The target is a bacterial Pleckstrin homology domain-containing protein.

Target sequence: MFKGIKIVGLVEETVGKNEERYGFLIQDNETVQLEYKTIRDMLILTNKRLISIDIQGLRGKKAEFFCLPYSKITAFAVETAGTFDLDAEFKIWASGLGELEYQFLKGTDVKKIATLLSSDL

Starting antibody Fv: VH: QVQLVQSGAEVKKPGASVKVSCKAFGYTFTEGTIHWVRQAPGQGLEWVGWIVPNSGGTNYAQKFQGRVTMTRDTSISTAYMELSRLRSDDTAVYYCARRQPGLFELDIWGQGTMVTVSS VL: DIQMTQSPSSVSASVGDRVTIACRASESIVDYLNWYQQRPGKAPQLLIYAADALQSGVPSRFSGSGSGTDFTLTINSLQPEDFATYYCQQDLDEVYTFGGGTKLEIK

Modelled complex:
């Protein structure tokens, strides 16, 4: 049963820096556009879909690769603050999946995510 | 079974280049990552870099940036490491090793390729 | 880069002994630590991953422990085939860093 996703502490990375972790999933005509990472988890936005990697299971041995095509998103919200003291937040709703929540360290420009999703929906 | 088989030993002069191959057997080559690790005689293990065979994406240790190039040919399930402007302190055994998707450890290692750089 | 420090650099022991090898990371790597065994003239082999998980086929006399910055490999009831060099390695970030190694020799 899908229980939703909440990943906190995401930091923007140079695209491709962590390609070792996700590159086997990327299709021939698919391009990674944004890349974010915590110590354990990742959020990757391509031209086709959202991919989140959640390290689970016994002592981090197992990983869950969650893929959500942009065509399946019903709504999204991006919360930014006028100050550097607030964490930024990105929420997605997809039919039958409920809410997915991603929180970023302060200073992260999450408006890039809104721009990407607005252009691809 | 799953294995990585490397090309044979090389003897090179300083300033030359060497290209070592690593052929994968028994698994889908594009579903993992290939790492290169070297070991100078009597010394420990030193990570050189990785290549993602599916995309060709690479990352190199800072020490080797600008001198190493990692490539692959997915049609023959083979990865390559080329090290240029060789010096005597590049003399080492060069290993390739596999990392499986979703895992972080190097579970299968090639037999090693001795590269000797001498004048 | 995350630096990995192993101690001791070498240890002499007898068959049947209990041996412990330490590995310290310069910053927290949580449990992203692997142990490799390298017999003379051979490629390294994965022994333990995720700090304490035994790779398939590894005898139960091997165990790993620790998290954060301090990690230990323990070999109970040492066997003749265990005389080798042992390396710790972190894989938390995109750069893989090995410890300097610990050579285990017959006393």
């Amino acid at each position: 049963m899908f229980k939703g996703i909440k990943i906190v502490g995401l930091v923007e990375e140079t695209v491709g820096k962590n390609e070792e972790r996700y590159g086997f999933l990327i299709q021939d005509n698919e391009t990674v556009q944004l890349e974010y990472k915590t110590i354990r988890d990742m959020l990757i936005l391509t031209n086709k879909r959202l991919i989140s990697i959640d390290i689970q299971g016994l002592r981090g041995k197992k990983a869950e690769f969650f893929c959500l095509p942009y065509s399946k998103i019903t709504a999204f919200a991006v919360e930014t603050a006028g100050t550097f003291d607030l964490d930024a937040e990105f929420k997605i709703w997809a039919s039958g999946l409920g809410e997915l929540e991603y929180q970023f360290l302060k200073g992260t420009d999450v408006k890039k995510i809104a721009t990407l999703l607005s252009s691809d929906l | 079974q799953v294995q990585l088989v490397q090309s044979g030993a090389e003897v090179k002069k300083p300033g030359a280049s060497v290209k070592v191959s690593c052929k994968a057997f028994g698994y889908t080559f594009t579903e993992g990552t290939i790492h290169w690790v070297r070991q100078a005689p009597g010394q420990g293990l030193e990570w050189v870099g990785w290549i993602v065979p599916n995309s060709g994406g690479t990352n190199y240790a800072q020490k080797f940036q600008g001198r190493v190039t990692m490539t692959r040919d997915t049609s023959i399930s083979t990865a390559y490491m080329e090290l240029s402007r060789l010096r005597s302190d590049d003399t080492a055994v060069y290993y390739c090793a596999r990392r499986q998707p979703g895992l972080f450890e190097l579970d299968i290692w090639g037999q090693g390729t001795m590269v000797t750089v001498s004048s | 880069d995350i630096q990995m420090t192993q101690s001791p650099s070498s240890v002499s022991a007898s068959v049947g002994d209990r041996v412990t090898i330490a590995c310290r990371a310069s910053e927290s790597i949580v449990d992203y630590l692997n142990w490799y065994q390298q017999r003379p003239g051979k490629a390294p082999q994965l022994l333990i991953y995720a700090a304490d998980a035994l790779q398939s086929g590894v005898p139960s006399r091997f165990s790993g422990s620790g998290s954060g910055t301090d990690f230990t490999l323990t070999i109970n009831s040492l066997q003749p085939e265990d005389f080798a060099t042992y390396y710790c390695q972190q894989d938390l970030d995109e750069v893989y860093t090995f410890g300097g190694g610990t050579k285990l020799e017959i006393k």

Every verdict on binding comes from a prediction of the interface, and the structures too are computed rather than measured.

## Round 1: VH 33

With VH T33K (numbering is sequential along each chain), the modelled interface deteriorates, so the starting design remains the reference. VH Thr33, in CDR-H1, rests against target Glu20. Lysine could in principle pair with that acid, but the variant cannot be placed reliably, so a lack of room is only a guess.

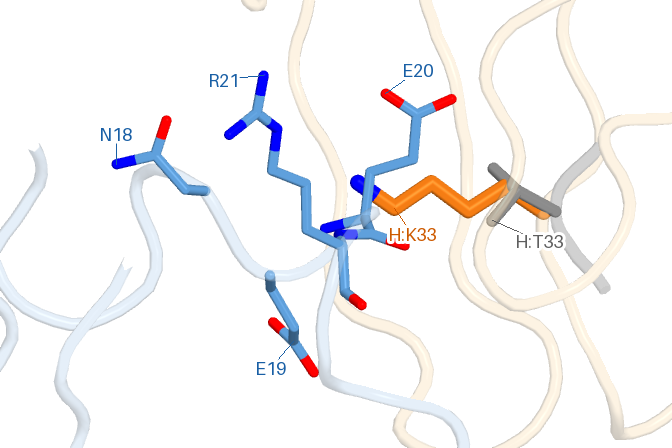
VH T33K laid onto the reference pose near target Glu19 and Glu20, with the old side chain gray, the new one orange and target residues blue. Throughout, dashed lines are the polar contacts of just the one model drawn; the text follows the consensus of the predictions, so the two can differ.

## Round 2: VH 103 and VL 94

VH L103R + VL E94T improves the modelled interface and becomes the reference. In CDR-L3, Glu94 forms a salt bridge with target Lys17, whereas Thr94 hydrogen-bonds to its backbone and fits against target Glu20 and Arg21. In CDR-H3, Leu103 lies on target Lys61, but Arg103 only grazes Gly60. Salt bridges to target Lys61 and Arg40 also disappear. This round cannot separate the two replacements.

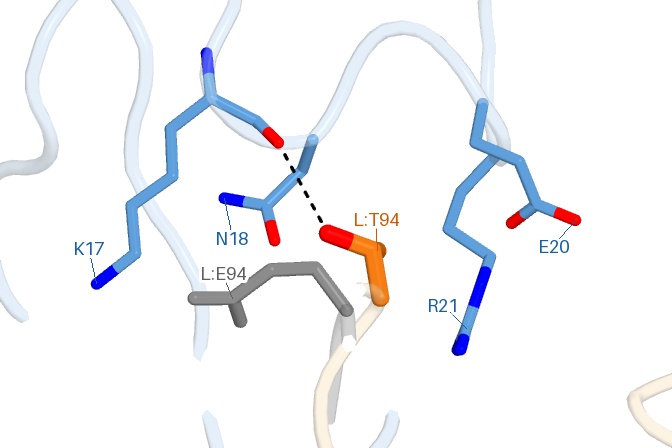
VL E94T with target Lys17, Asn18, Glu20 and Arg21.

## Round 3: VH 101

The modelled interface deteriorates with VH P101W, which is dropped. In CDR-H3, Pro101 contacts target Phe24, and tryptophan reaches both Phe24 and Phe65. The added contact does not explain the result, though proline's rigidity may help shape the loop.

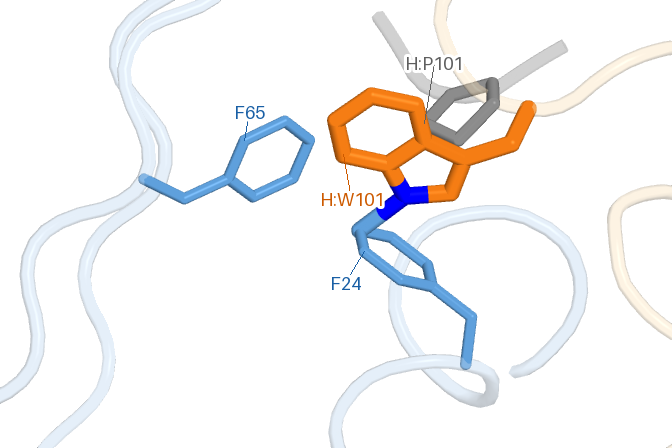
VH P101W beside target Phe24 and Phe65.

## Round 4: VH 55

VH S55T improves the modelled interface and is carried forward. Threonine keeps the hydrogen bond that this CDR-H2 serine makes to target Glu19, and adds packing against Gly23 and Ile26. Its extra methyl group probably fills a small gap while the hydroxyl does the same job as before.

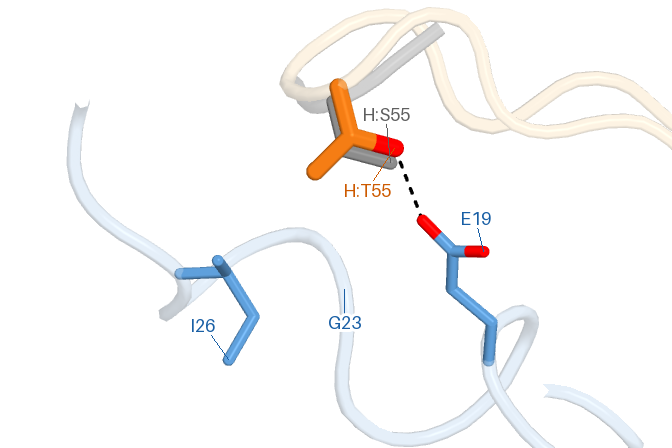
VH S55T with target Glu19, Gly23 and Ile26.

## Round 5: VL 92

VL L92V leaves the modelled interface essentially unchanged, and the reference stands. Leu92 in CDR-L3 leans on target Ile39, while the shorter valine only brushes Arg21, Lys37 and Ile39. That hydrophobic contact appears to contribute little.

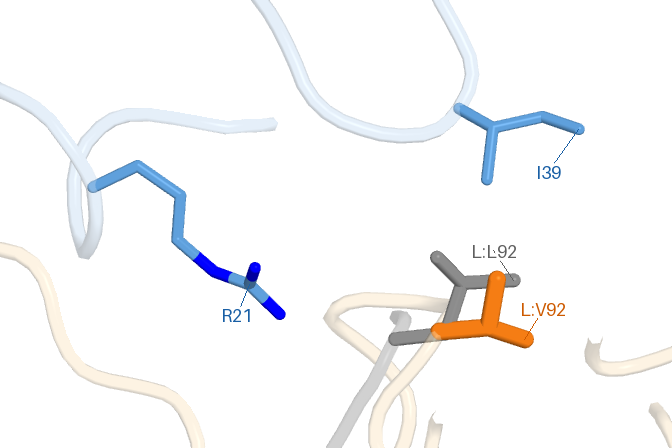
VL L92V near target Arg21 and Ile39.

## Round 6: VH 33 and 35

Under VH T33H + H35N, the modelled interface deteriorates sharply, and neither replacement is kept. VH Thr33 and His35 both touch target Glu20, with the histidine supplying a hydrogen bond. The variant has no dependable pose. Disturbing the surroundings of Glu20 is a plausible cause, but either replacement could be responsible.

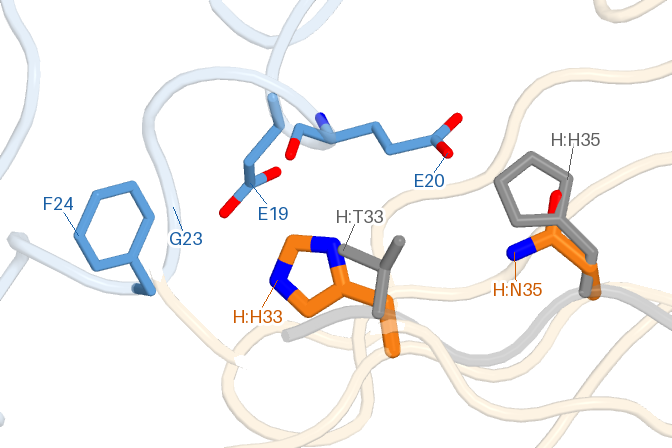
VH T33H + H35N with target Glu19, Glu20, Gly23 and Phe24.

## Round 7: VH 55 and 99

VH T55S + R99Q makes the modelled interface deteriorate, so the reference holds. VH Ser55 gives up the packing on target Gly23 and Ile26. In CDR-H3, Gln99 still touches target Glu20 but lacks arginine's salt bridge and backbone hydrogen bond, and VH His35 also loses Glu20. Round 4 already favors threonine over serine, so the separate cost of glutamine is unknown.

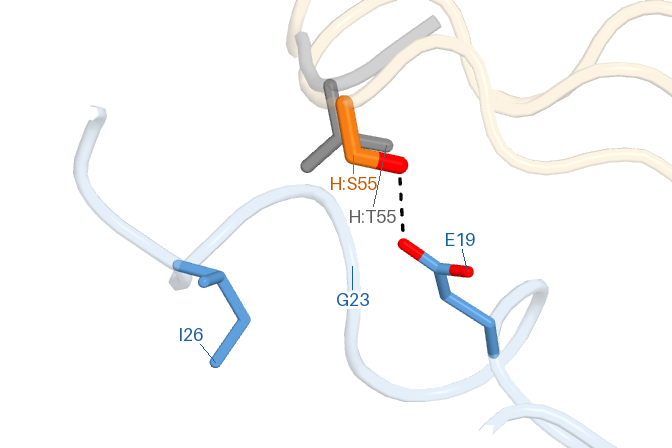
VH T55S beside target Glu19, Gly23 and Ile26.

## Round 8: VL 94

When VL T94E restores the starting residue, the modelled interface deteriorates greatly. Glutamate regains the salt bridge to target Lys17 but loses the backbone hydrogen bond and the packing on Glu20 and Arg21. This isolates half of round 2 and supports VL Thr94, which stays. A compact, neutral side chain probably suits the neighborhood of target Glu20 better than another acid.

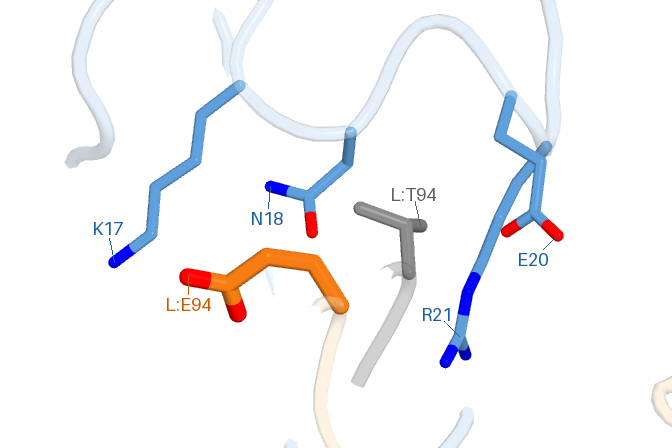
VL T94E with target Lys17, Asn18, Glu20 and Arg21.

## Round 9: VL 50 and 92

The modelled interface holds about level with VL A50Y + L92A, and the pair is not adopted. In CDR-L2, Ala50 scarcely reaches target Gly60, whereas tyrosine lies against Arg59 and Gly60 and hydrogen-bonds to the latter's backbone. VL Ala92 gives up target Ile39, and Glu20 loses its hydrogen bond to VH His35 and its salt bridge to VH Arg99. Gains and losses may cancel.

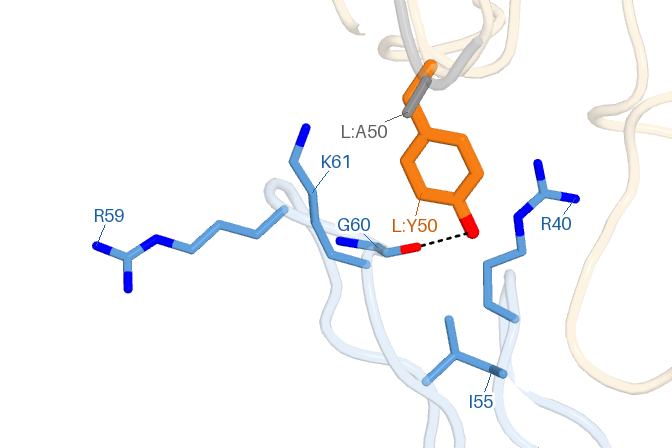
VL A50Y near target Arg59, Gly60 and Lys61.

## Round 10: VH 52

VH V52N causes a large deterioration of the modelled interface and is discarded. Val52 in CDR-H2 sits against target Glu19 and Gly23, and no trustworthy pose emerges with asparagine. Glycine lets a side chain come close to the helix, which may favor a compact, nonpolar one.

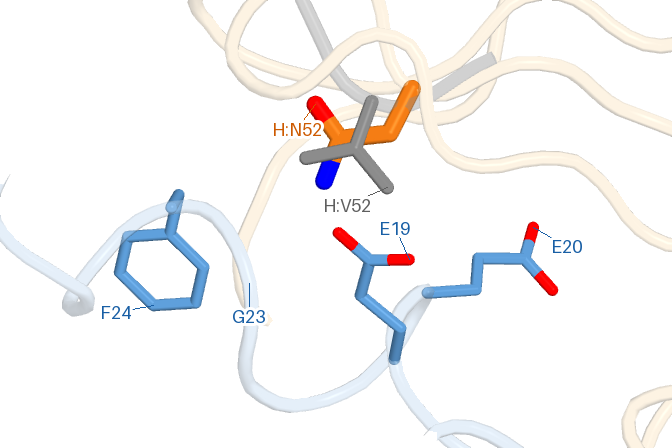
VH V52N with target Glu19, Glu20, Gly23 and Phe24.

## Round 11: VL 96

With VL Y96R the modelled interface improves, giving a new reference. Tyr96 in CDR-L3 hydrogen-bonds to target Arg21, while arginine instead forms a salt bridge with Glu20. Hydrogen bonds also appear from VH Asn59 to the target's Lys17 backbone and from VL Tyr32 to target Arg40. A second positive partner for Glu20, alongside VH Arg99, likely outweighs the contacts lost at target Arg21 and Ile39.

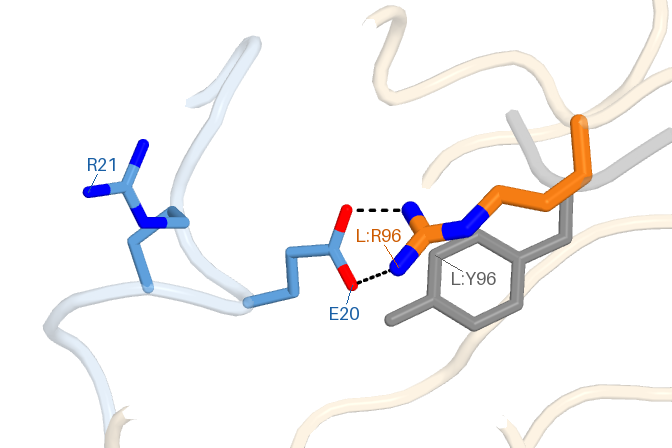
VL Y96R beside target Glu20 and Arg21.

## Round 12: VL 49

VL Y49L makes little difference to the modelled interface and is not retained. This framework tyrosine rests on target Lys61, whereas leucine finds no lasting contact. VL Asp31 and Tyr32 also let go of target Arg40, suggesting that these contacts are secondary.

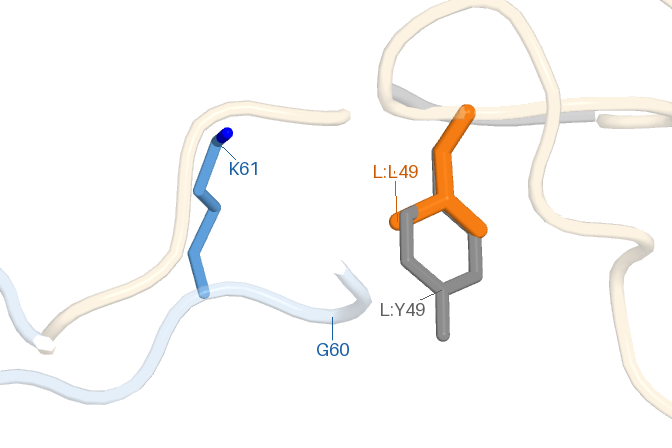
VL Y49L near target Gly60 and Lys61.

## Round 13: VH 54 and 101

After VH N54I + P101M, the modelled interface deteriorates steeply, and the reference is unchanged. Asn54 in CDR-H2 hydrogen-bonds to the backbone of target Gly23, Phe24 and Ile26. Isoleucine's side chain cannot do so and keeps only the packing on Phe24. VH Met101 touches target Phe24 as proline does. The lost bonds are a likely cause, though removing proline may also cost something.

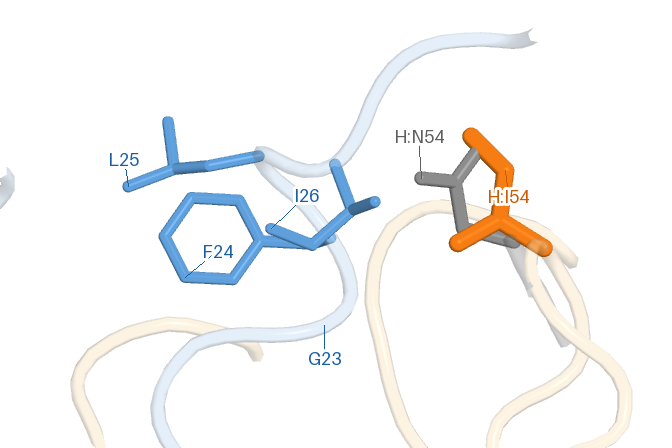
VH N54I with target Gly23, Phe24, Leu25 and Ile26.

## Round 14: VH 52

The modelled interface deteriorates heavily with VH V52K, so valine stays against target Glu19 and Gly23. The lysine variant's placement is too uncertain to show any pairing with Glu19. Together with round 10, this suggests that close nonpolar fit matters more here than polarity or charge.

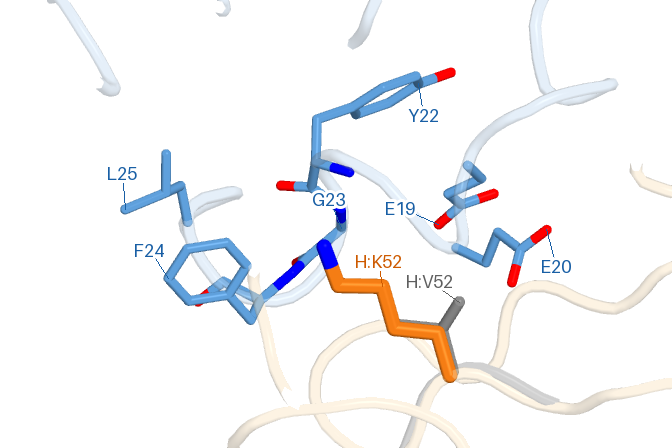
VH V52K laid onto the reference pose near target Glu19, Gly23 and Phe24.

## Round 15: VH 59

VH N59D leads the modelled interface to deteriorate and is set aside. Asn59 in CDR-H2 hydrogen-bonds to the backbone of target Lys17, while aspartate makes no persistent contact. VL Thr94 also loses contacts with target Lys17 and Glu20. Aspartate may fare worse because it lacks the amide's hydrogen-bond donor and adds negative charge near an acidic patch.

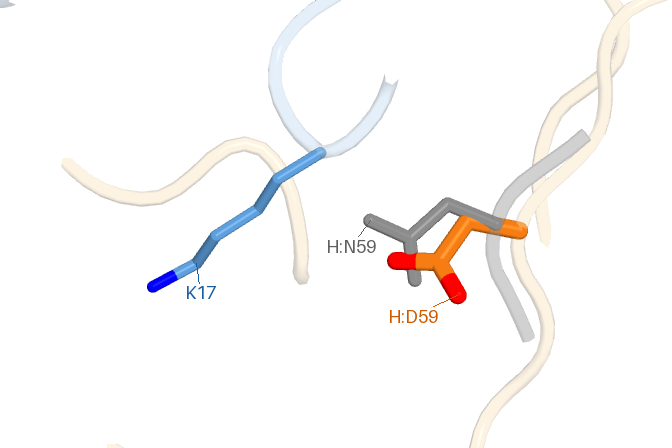
VH N59D beside target Lys17.

## Round 16: VH 99 and VL 94

A severe deterioration of the modelled interface follows VH R99E + VL T94H, and both are rejected. VH Glu99 hardly meets target Glu20, losing arginine's salt bridge and backbone hydrogen bond. VL His94 still touches target Lys17 but lacks the hydrogen bond to Glu20 that threonine makes in this reference. Both replacements take partners from Glu20, so neither can be blamed alone.

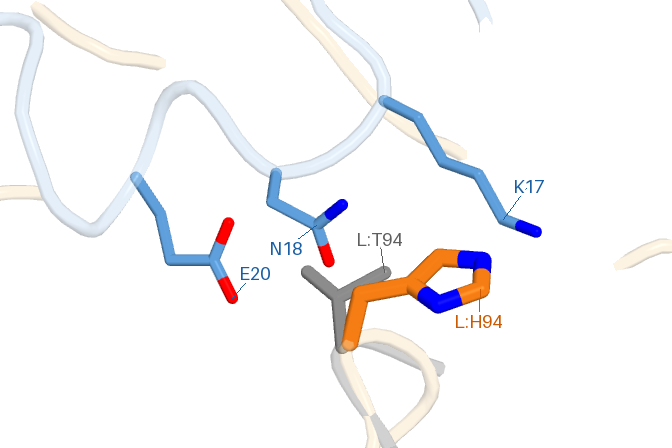
VL T94H with target Lys17, Asn18 and Glu20.

## Round 17: VH 50 and VL 32

With VH W50E + VL Y32E, the modelled interface deteriorates sharply, leaving the reference in place. Trp50 in CDR-H2 covers target Glu19 and Glu20 and hydrogen-bonds to the latter. Glutamate there puts a like charge beside Glu20, which also loses its bonds to VH His35 and VL Thr94. In CDR-L1, Glu32 trades tyrosine's packing and hydrogen bond for a salt bridge with the same target Arg40. Repulsion at Glu20 is plausible, but neither replacement is tested alone.

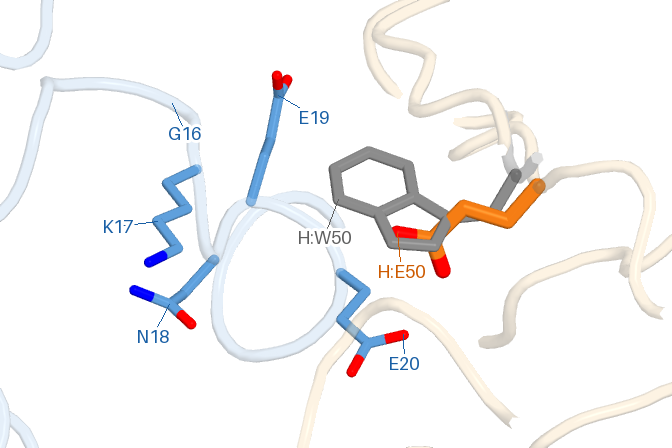
VH W50E near target Lys17, Glu19 and Glu20.

## The resulting design

The best design is the round 11 reference, carrying VH S55T + L103R and VL E94T + Y96R. Its modelled interface improves greatly on the start and is predicted with confidence.

Final sequence: VH: QVQLVQSGAEVKKPGASVKVSCKAFGYTFTEGTIHWVRQAPGQGLEWVGWIVPNTGGTNYAQKFQGRVTMTRDTSISTAYMELSRLRSDDTAVYYCARRQPGRFELDIWGQGTMVTVSS VL: DIQMTQSPSSVSASVGDRVTIACRASESIVDYLNWYQQRPGKAPQLLIYAADALQSGVPSRFSGSGSGTDFTLTINSLQPEDFATYYCQQDLDTVRTFGGGTKLEIK

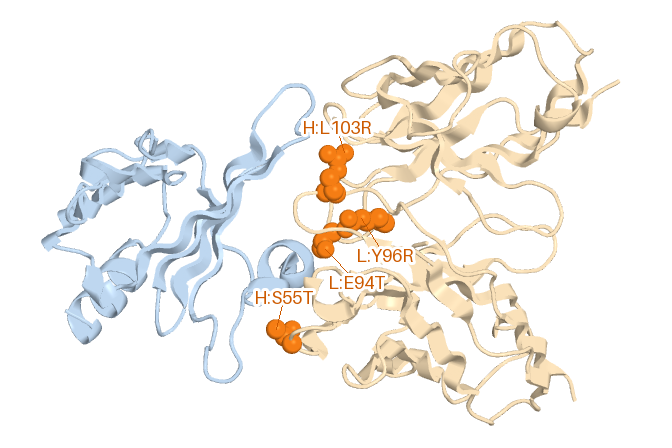
The whole final complex, with the target pale blue, the binder pale orange and side chains that differ from the start as orange spheres.

## What the predictions favor

The predictions favor surrounding target Glu20 with positive charge from VH Arg99 and VL Arg96, hydrogen bonds from VH His35, VH Trp50 and VL Thr94, and compact packing from VH Thr33. Around target Gly23 to Ile26, they prefer small branched side chains at VH Val52 and Thr55, with VH Pro101 against Phe24. The amides of VH Asn54 and Asn59 appear well suited to the target's backbone.

VL 49, 50 and 92 tolerate the replacements tried, and the value of VH Arg103 is never isolated. The predictions argue against acids near target Lys17 to Glu20, polar or charged residues at VH 52, and larger side chains at VH 33 or 101.